# Shaping a minibinder for EngB

A phenylalanine, surrounded by hydrophobic and charged neighbours, marks a largely helical site on the probable GTP-binding protein EngB of Lactobacillus delbrueckii subsp. bulgaricus. Here we compare variants of a 78-residue minibinder against that site.

Target sequence: MIINQSEFSVSAVKASQYPEGGLDEIALAGRSNVGKSSFINTLLQRKNLARTSSSPGKTQTLNFYRVDSDQADFYLVDVPGYGYAKVSKKQREEFGEMIQDYLETRAYLKGLILMIDGRHEPTVDDIAMYDYAQYLNLPILLVATKMDKIKKNAFNKTEAAFRKHLNLNKDNVTFLPFSSVTKLNVDQVKDWIQARLYEE

Starting binder: MEELLKKLPKDLQDAFDKFMDKQKKLYEEYKKEHGEKPKFGSLASWDMWRFRAKHKDLFDKYLTPDELSEFRKEFFSQ

Every structure and every effect on binding here is computed rather than measured. Each round mutates the current lead, the best design so far.

## Round 1: F40Y + W46F

In binder helix 3, Phe40 grazes target Gln100, while Trp46 rests against target Phe95, Asp125, Ala128 and Met129. Where does this variant stand relative to the start?

Prediction: Probably behind it, so the start remains the lead.

The binder shifts, and its Tyr40 hydrogen-bonds to target Asp101. Phe46 keeps only target Ala128 and Met129, suggesting that the smaller ring covers this patch less well.

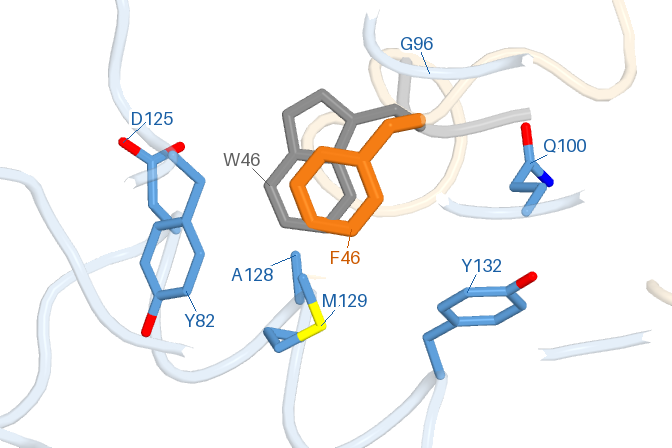
W46F, with the old side chain gray, the new one orange, and target residues including Ala128 and Met129 blue. The close-ups each come from a single predicted structure, whose polar contacts are dashed; the discussion ignores those that don't recur across predictions.

## Round 2: E29Q + W49M + A53Y

Binder Glu29 forms a salt bridge with target Lys89. Trp49 lies against target Ala128, Asp131, Tyr132 and Tyr135, and Ala53 against target Val124, Ile127 and Ala128. Do these mutations hurt or help binding?

Prediction: They hurt badly and are dropped.

The binder cannot be placed reliably, so its new contacts are unknown. Losing a charge, removing a broad ring or crowding a snug position could each contribute.

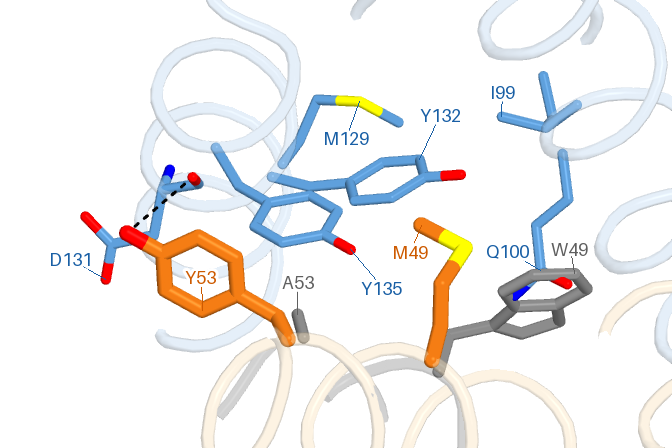
W49M + A53Y near target Asp131, Tyr132 and Tyr135, with the old binder laid onto the new pose.

## Round 3: P38K

Pro38, in a binder loop, makes no lasting contact with the target. Is there any binding benefit from lysine here?

Prediction: Yes, a benefit. This becomes the current lead.

Lys38 lies against target Glu97 and forms a salt bridge with target Asp101, while binder Ser42 gains a hydrogen bond to target Gln100. A flexible, polar side chain plausibly suits this acidic edge better than proline.

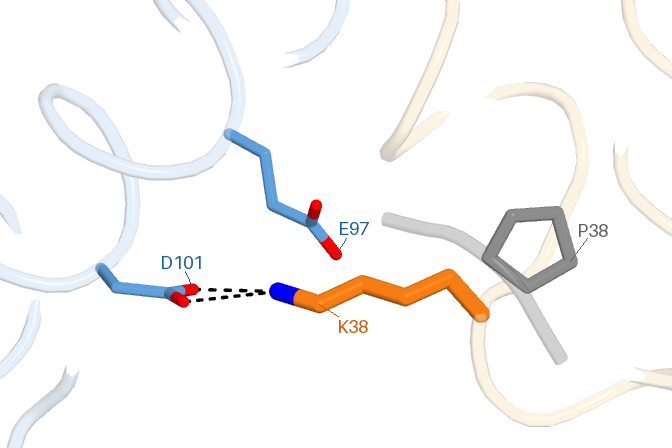
P38K with target Glu97 and Asp101.

## Round 4: S45M + R72M

Ser45, in binder helix 3, only brushes target Gln100, as Arg72 in helix 4 does target Tyr135. Would these mutations raise or lower binding relative to the current lead?

Prediction: Raise it, and by a lot. Both carry forward.

Met45 settles against target Gly96, Ile99, Gln100 and Tyr132. Binder Trp46 gains target Ile99, and binder Phe76 meets target Tyr135. Met72 makes no consistent contact, so hydrophobic filling by Met45 is the likelier cause, although neither mutation is tested alone.

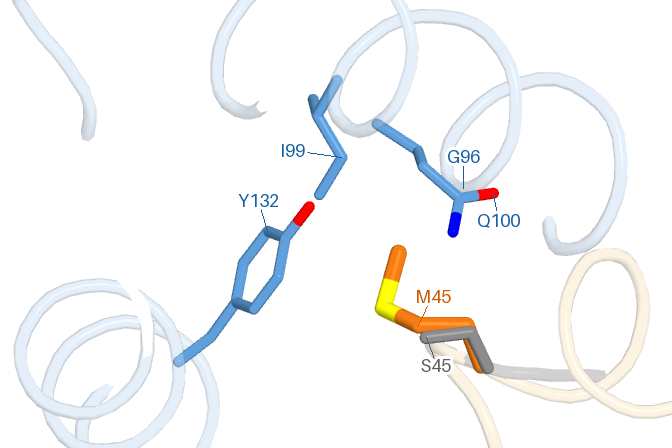
S45M with target Gly96, Ile99, Gln100 and Tyr132.

## Round 5: M45V + R50D

Binder Met45 spans the patch between target Gly96 and Tyr132, and Arg50 pairs with target Asp125. Would you call the result a stronger or weaker binder?

Prediction: Much weaker. The current lead stays.

Val45 reaches only target Gln100, while Asp50 puts a negative charge beside target Asp125. Lost packing and charge repulsion probably both matter.

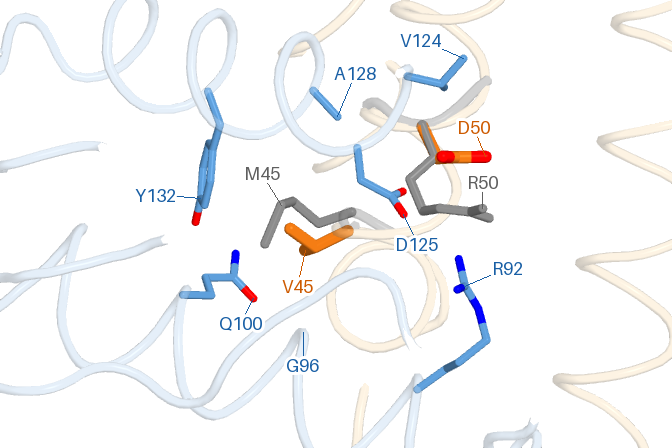
M45V + R50D with target residues including Gln100, Asp125 and Tyr132.

## Round 6: M45N + R52Y + K56A

Binder Met45 occupies that same patch, while Arg52 and Lys56, further along helix 3, form salt bridges with target Asp131. Where does this variant stand against the current lead?

Prediction: Far behind, and it is set aside.

The binder docks differently. Asn45 hydrogen-bonds to target Asp131, Ala56 meets target Arg92, and Tyr52 has no stable partner. Removing hydrophobic packing and charge pairing together may undo what holds the helix in place.

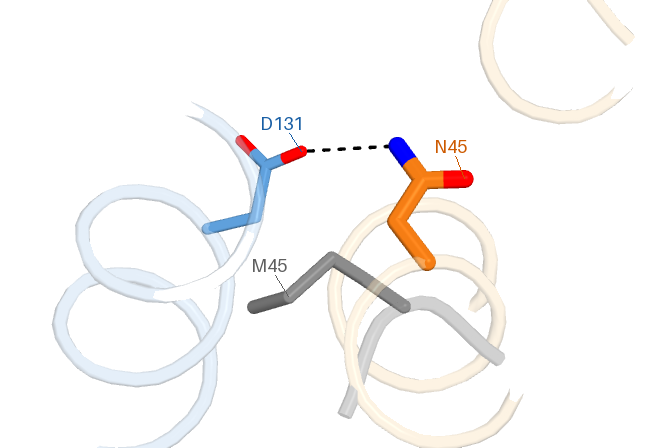
M45N with target Asp131, the old binder overlaid on the new pose.

## Round 7: Q23Y + L43M + K56N

Gln23, in binder helix 2, has no regular partner. Leu43 leans on target Glu97, and Lys56 pairs with target Asp131. Does this combination hurt or help?

Prediction: It hurts slightly and is not kept.

Tyr23 skims target Arg92, and Met43 moves to target Glu93. Asn56 only grazes target Asp131. The lost salt bridge may explain the dip, perhaps softened by binder Arg52 packing against that aspartate.

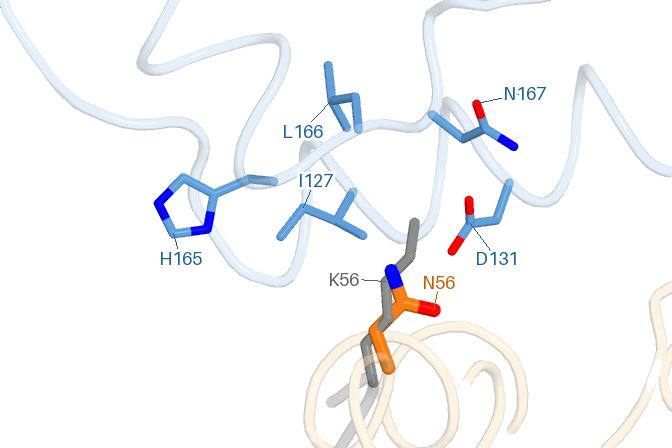
K56N with target residues including Ile127, Asp131 and His165.

## Round 8: L43F

Binder Leu43, early in helix 3, touches target Glu97. Is there any benefit from phenylalanine?

Prediction: No benefit, no harm. Leucine stays.

Phe43 rests on target Glu93 instead. This charged surface seems to offer a larger hydrophobic group little extra.

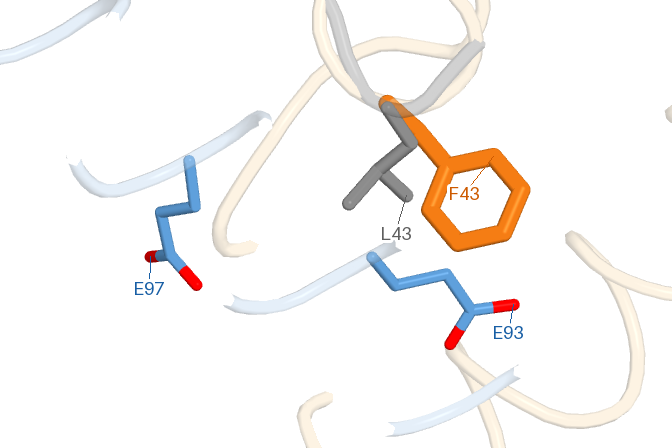
L43F with target Glu93 and Glu97.

## Round 9: S42N + K54V

Binder Ser42 hydrogen-bonds to target Gln100, and Lys54 just reaches target Val124. Would this pair raise or lower binding?

Prediction: Neither; binding is about unchanged, and the current lead stays.

Asn42 packs against target Gln100, and Val54 against target Val124. Added packing may offset the lost hydrogen bond, or both positions may matter little.

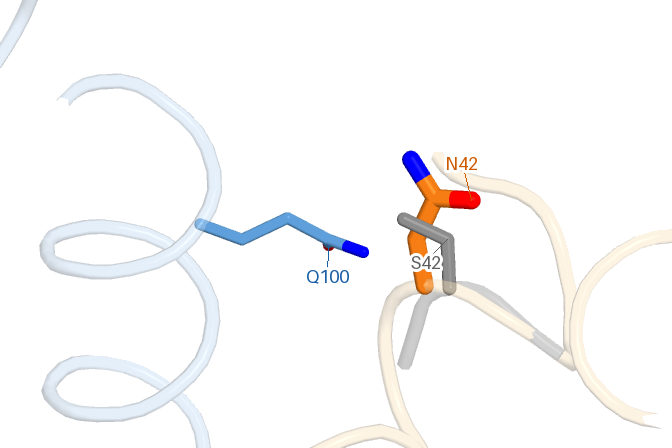
S42N with target Gln100.

## Round 10: K38H

The binder's loop residue Lys38 pairs with target Asp101. Would histidine make a stronger or weaker binder?

Prediction: Neither; it is comparable. Lysine is retained.

His38 lies against target Glu97 without the salt bridge. Contact with this edge, or simply replacing proline, may therefore matter more than that particular charge pair.

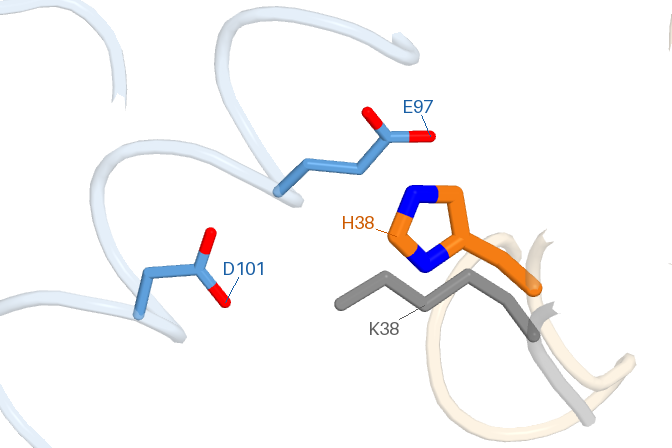
K38H with target Glu97 and Asp101.

## Round 11: S42G + L43N + W46I

Binder Ser42 and Leu43 meet target Gln100 and Glu97 respectively, while Trp46 covers target Phe95, Ile99, Ala128 and Met129. Where does this variant stand?

Prediction: Behind the current lead, which is kept.

Gly42 and Asn43 hydrogen-bond to target Glu93. Ile46 moves to target Arg92 and Gly96, and binder Met45 loses target Ile99 and Tyr132. The new polar contacts apparently cannot replace the hydrophobic packing.

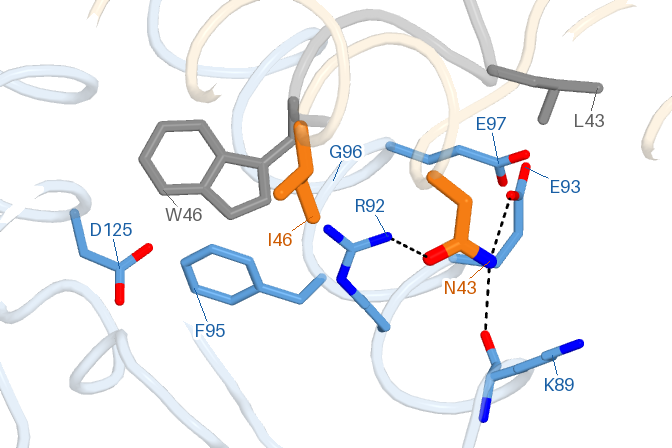
W46I + L43N with target residues including Arg92, Glu93, Phe95 and Gly96.

## Round 12: L26E + P65E + S69K

Leu26, in binder helix 2, rests on target Lys89. Pro65 and Ser69, in binder helix 4, have no persistent target contacts. Do these mutations hurt or help?

Prediction: They help slightly, giving a new lead.

Glu26 forms a salt bridge with target Lys89, Glu65 pairs with target Lys170, and Lys69 brushes target Tyr135. Charge matching at the rim probably helps, perhaps tempered by Glu26 lying near target Glu93.

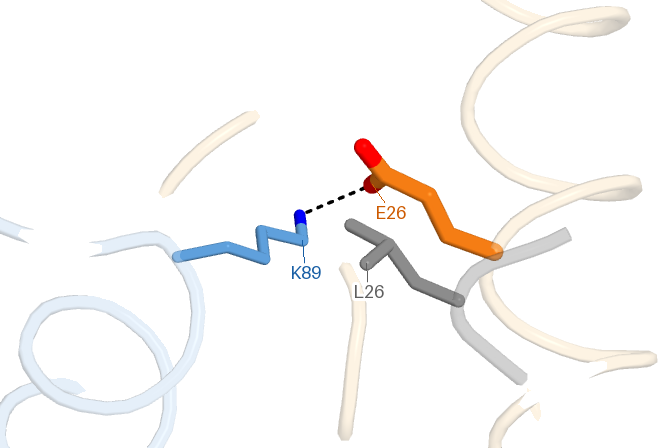
L26E with target Lys89.

## Round 13: D47W + R50K

Binder Asp47 forms salt bridges with target Lys89 and Arg92. Arg50 pairs with target Asp125, close to the like charge of target Arg92. Is there any benefit here?

Prediction: None. The pair is a large liability and is dropped.

Lys50 preserves the bridge to target Asp125, but Trp47 merely packs against target Arg92, and binder Gln23 and Glu26 lose target Lys89. Removing the acid seems the likelier cause, though it is not isolated.

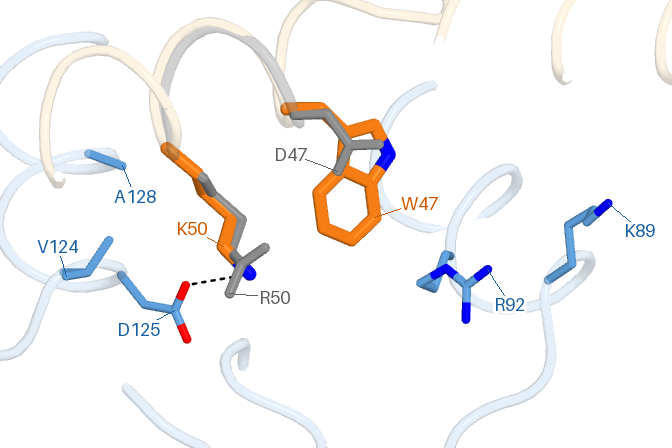
D47W + R50K with target residues including Lys89, Arg92 and Asp125.

## Round 14: L43F + F76L

Binder Leu43 now touches target Glu93, and Phe76, in helix 4, touches target Tyr135. Would these mutations raise or lower binding?

Prediction: Neither, most likely. The current lead stays.

Phe43 meets target Lys89 and Glu93, and Leu76 still reaches target Tyr135. Both positions appear to tolerate hydrophobic swaps.

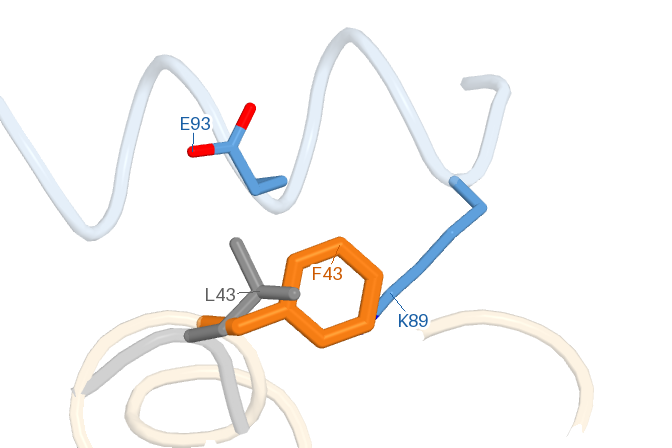
L43F with target Lys89 and Glu93.

## What EngB wants from a binder

The best design overall comes from round 12. It carries L26E + P38K + S45M + P65E + S69K + R72M and is predicted to bind far better than the start, with a confidently modelled interface.

Final binder: MEELLKKLPKDLQDAFDKFMDKQKKEYEEYKKEHGEKKKFGSLAMWDMWRFRAKHKDLFDKYLTEDELKEFMKEFFSQ

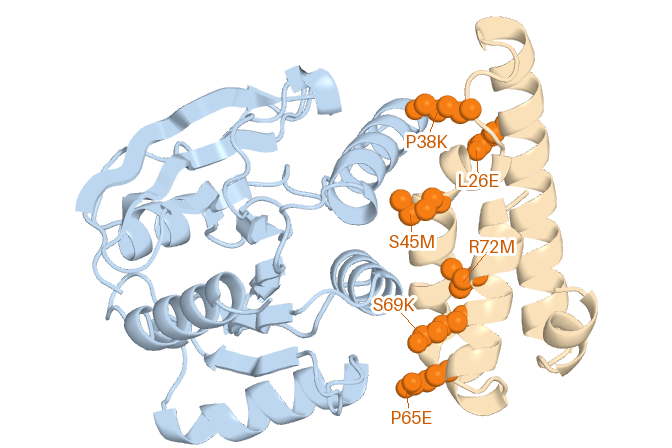
The final complex, with the target pale blue, the binder pale orange, and side chains that differ from the start as orange spheres.

The predictions favor a hydrophobic face on binder helix 3. Long Met45 and broad Trp46 cover the patch around target Ile99, while Trp49 and small Ala53 flank target Ala128. Much of this evidence comes from combined mutations, so individual roles remain inferences.

Around that face, they favor complementary charges: binder Asp47 for target Lys89 and Arg92, binder Arg50 for target Asp125, and binder Arg52 and Lys56 for target Asp131. Lysine or histidine suits binder position 38, and acids at 26 and 65 may add a little. Binder positions 42, 43, 54 and 76 allow some variety.

The predictions argue against combinations that shrink binder residues 45, 46 or 49, add bulk at 53, remove the acid at 47, or place an acid opposite target Asp125.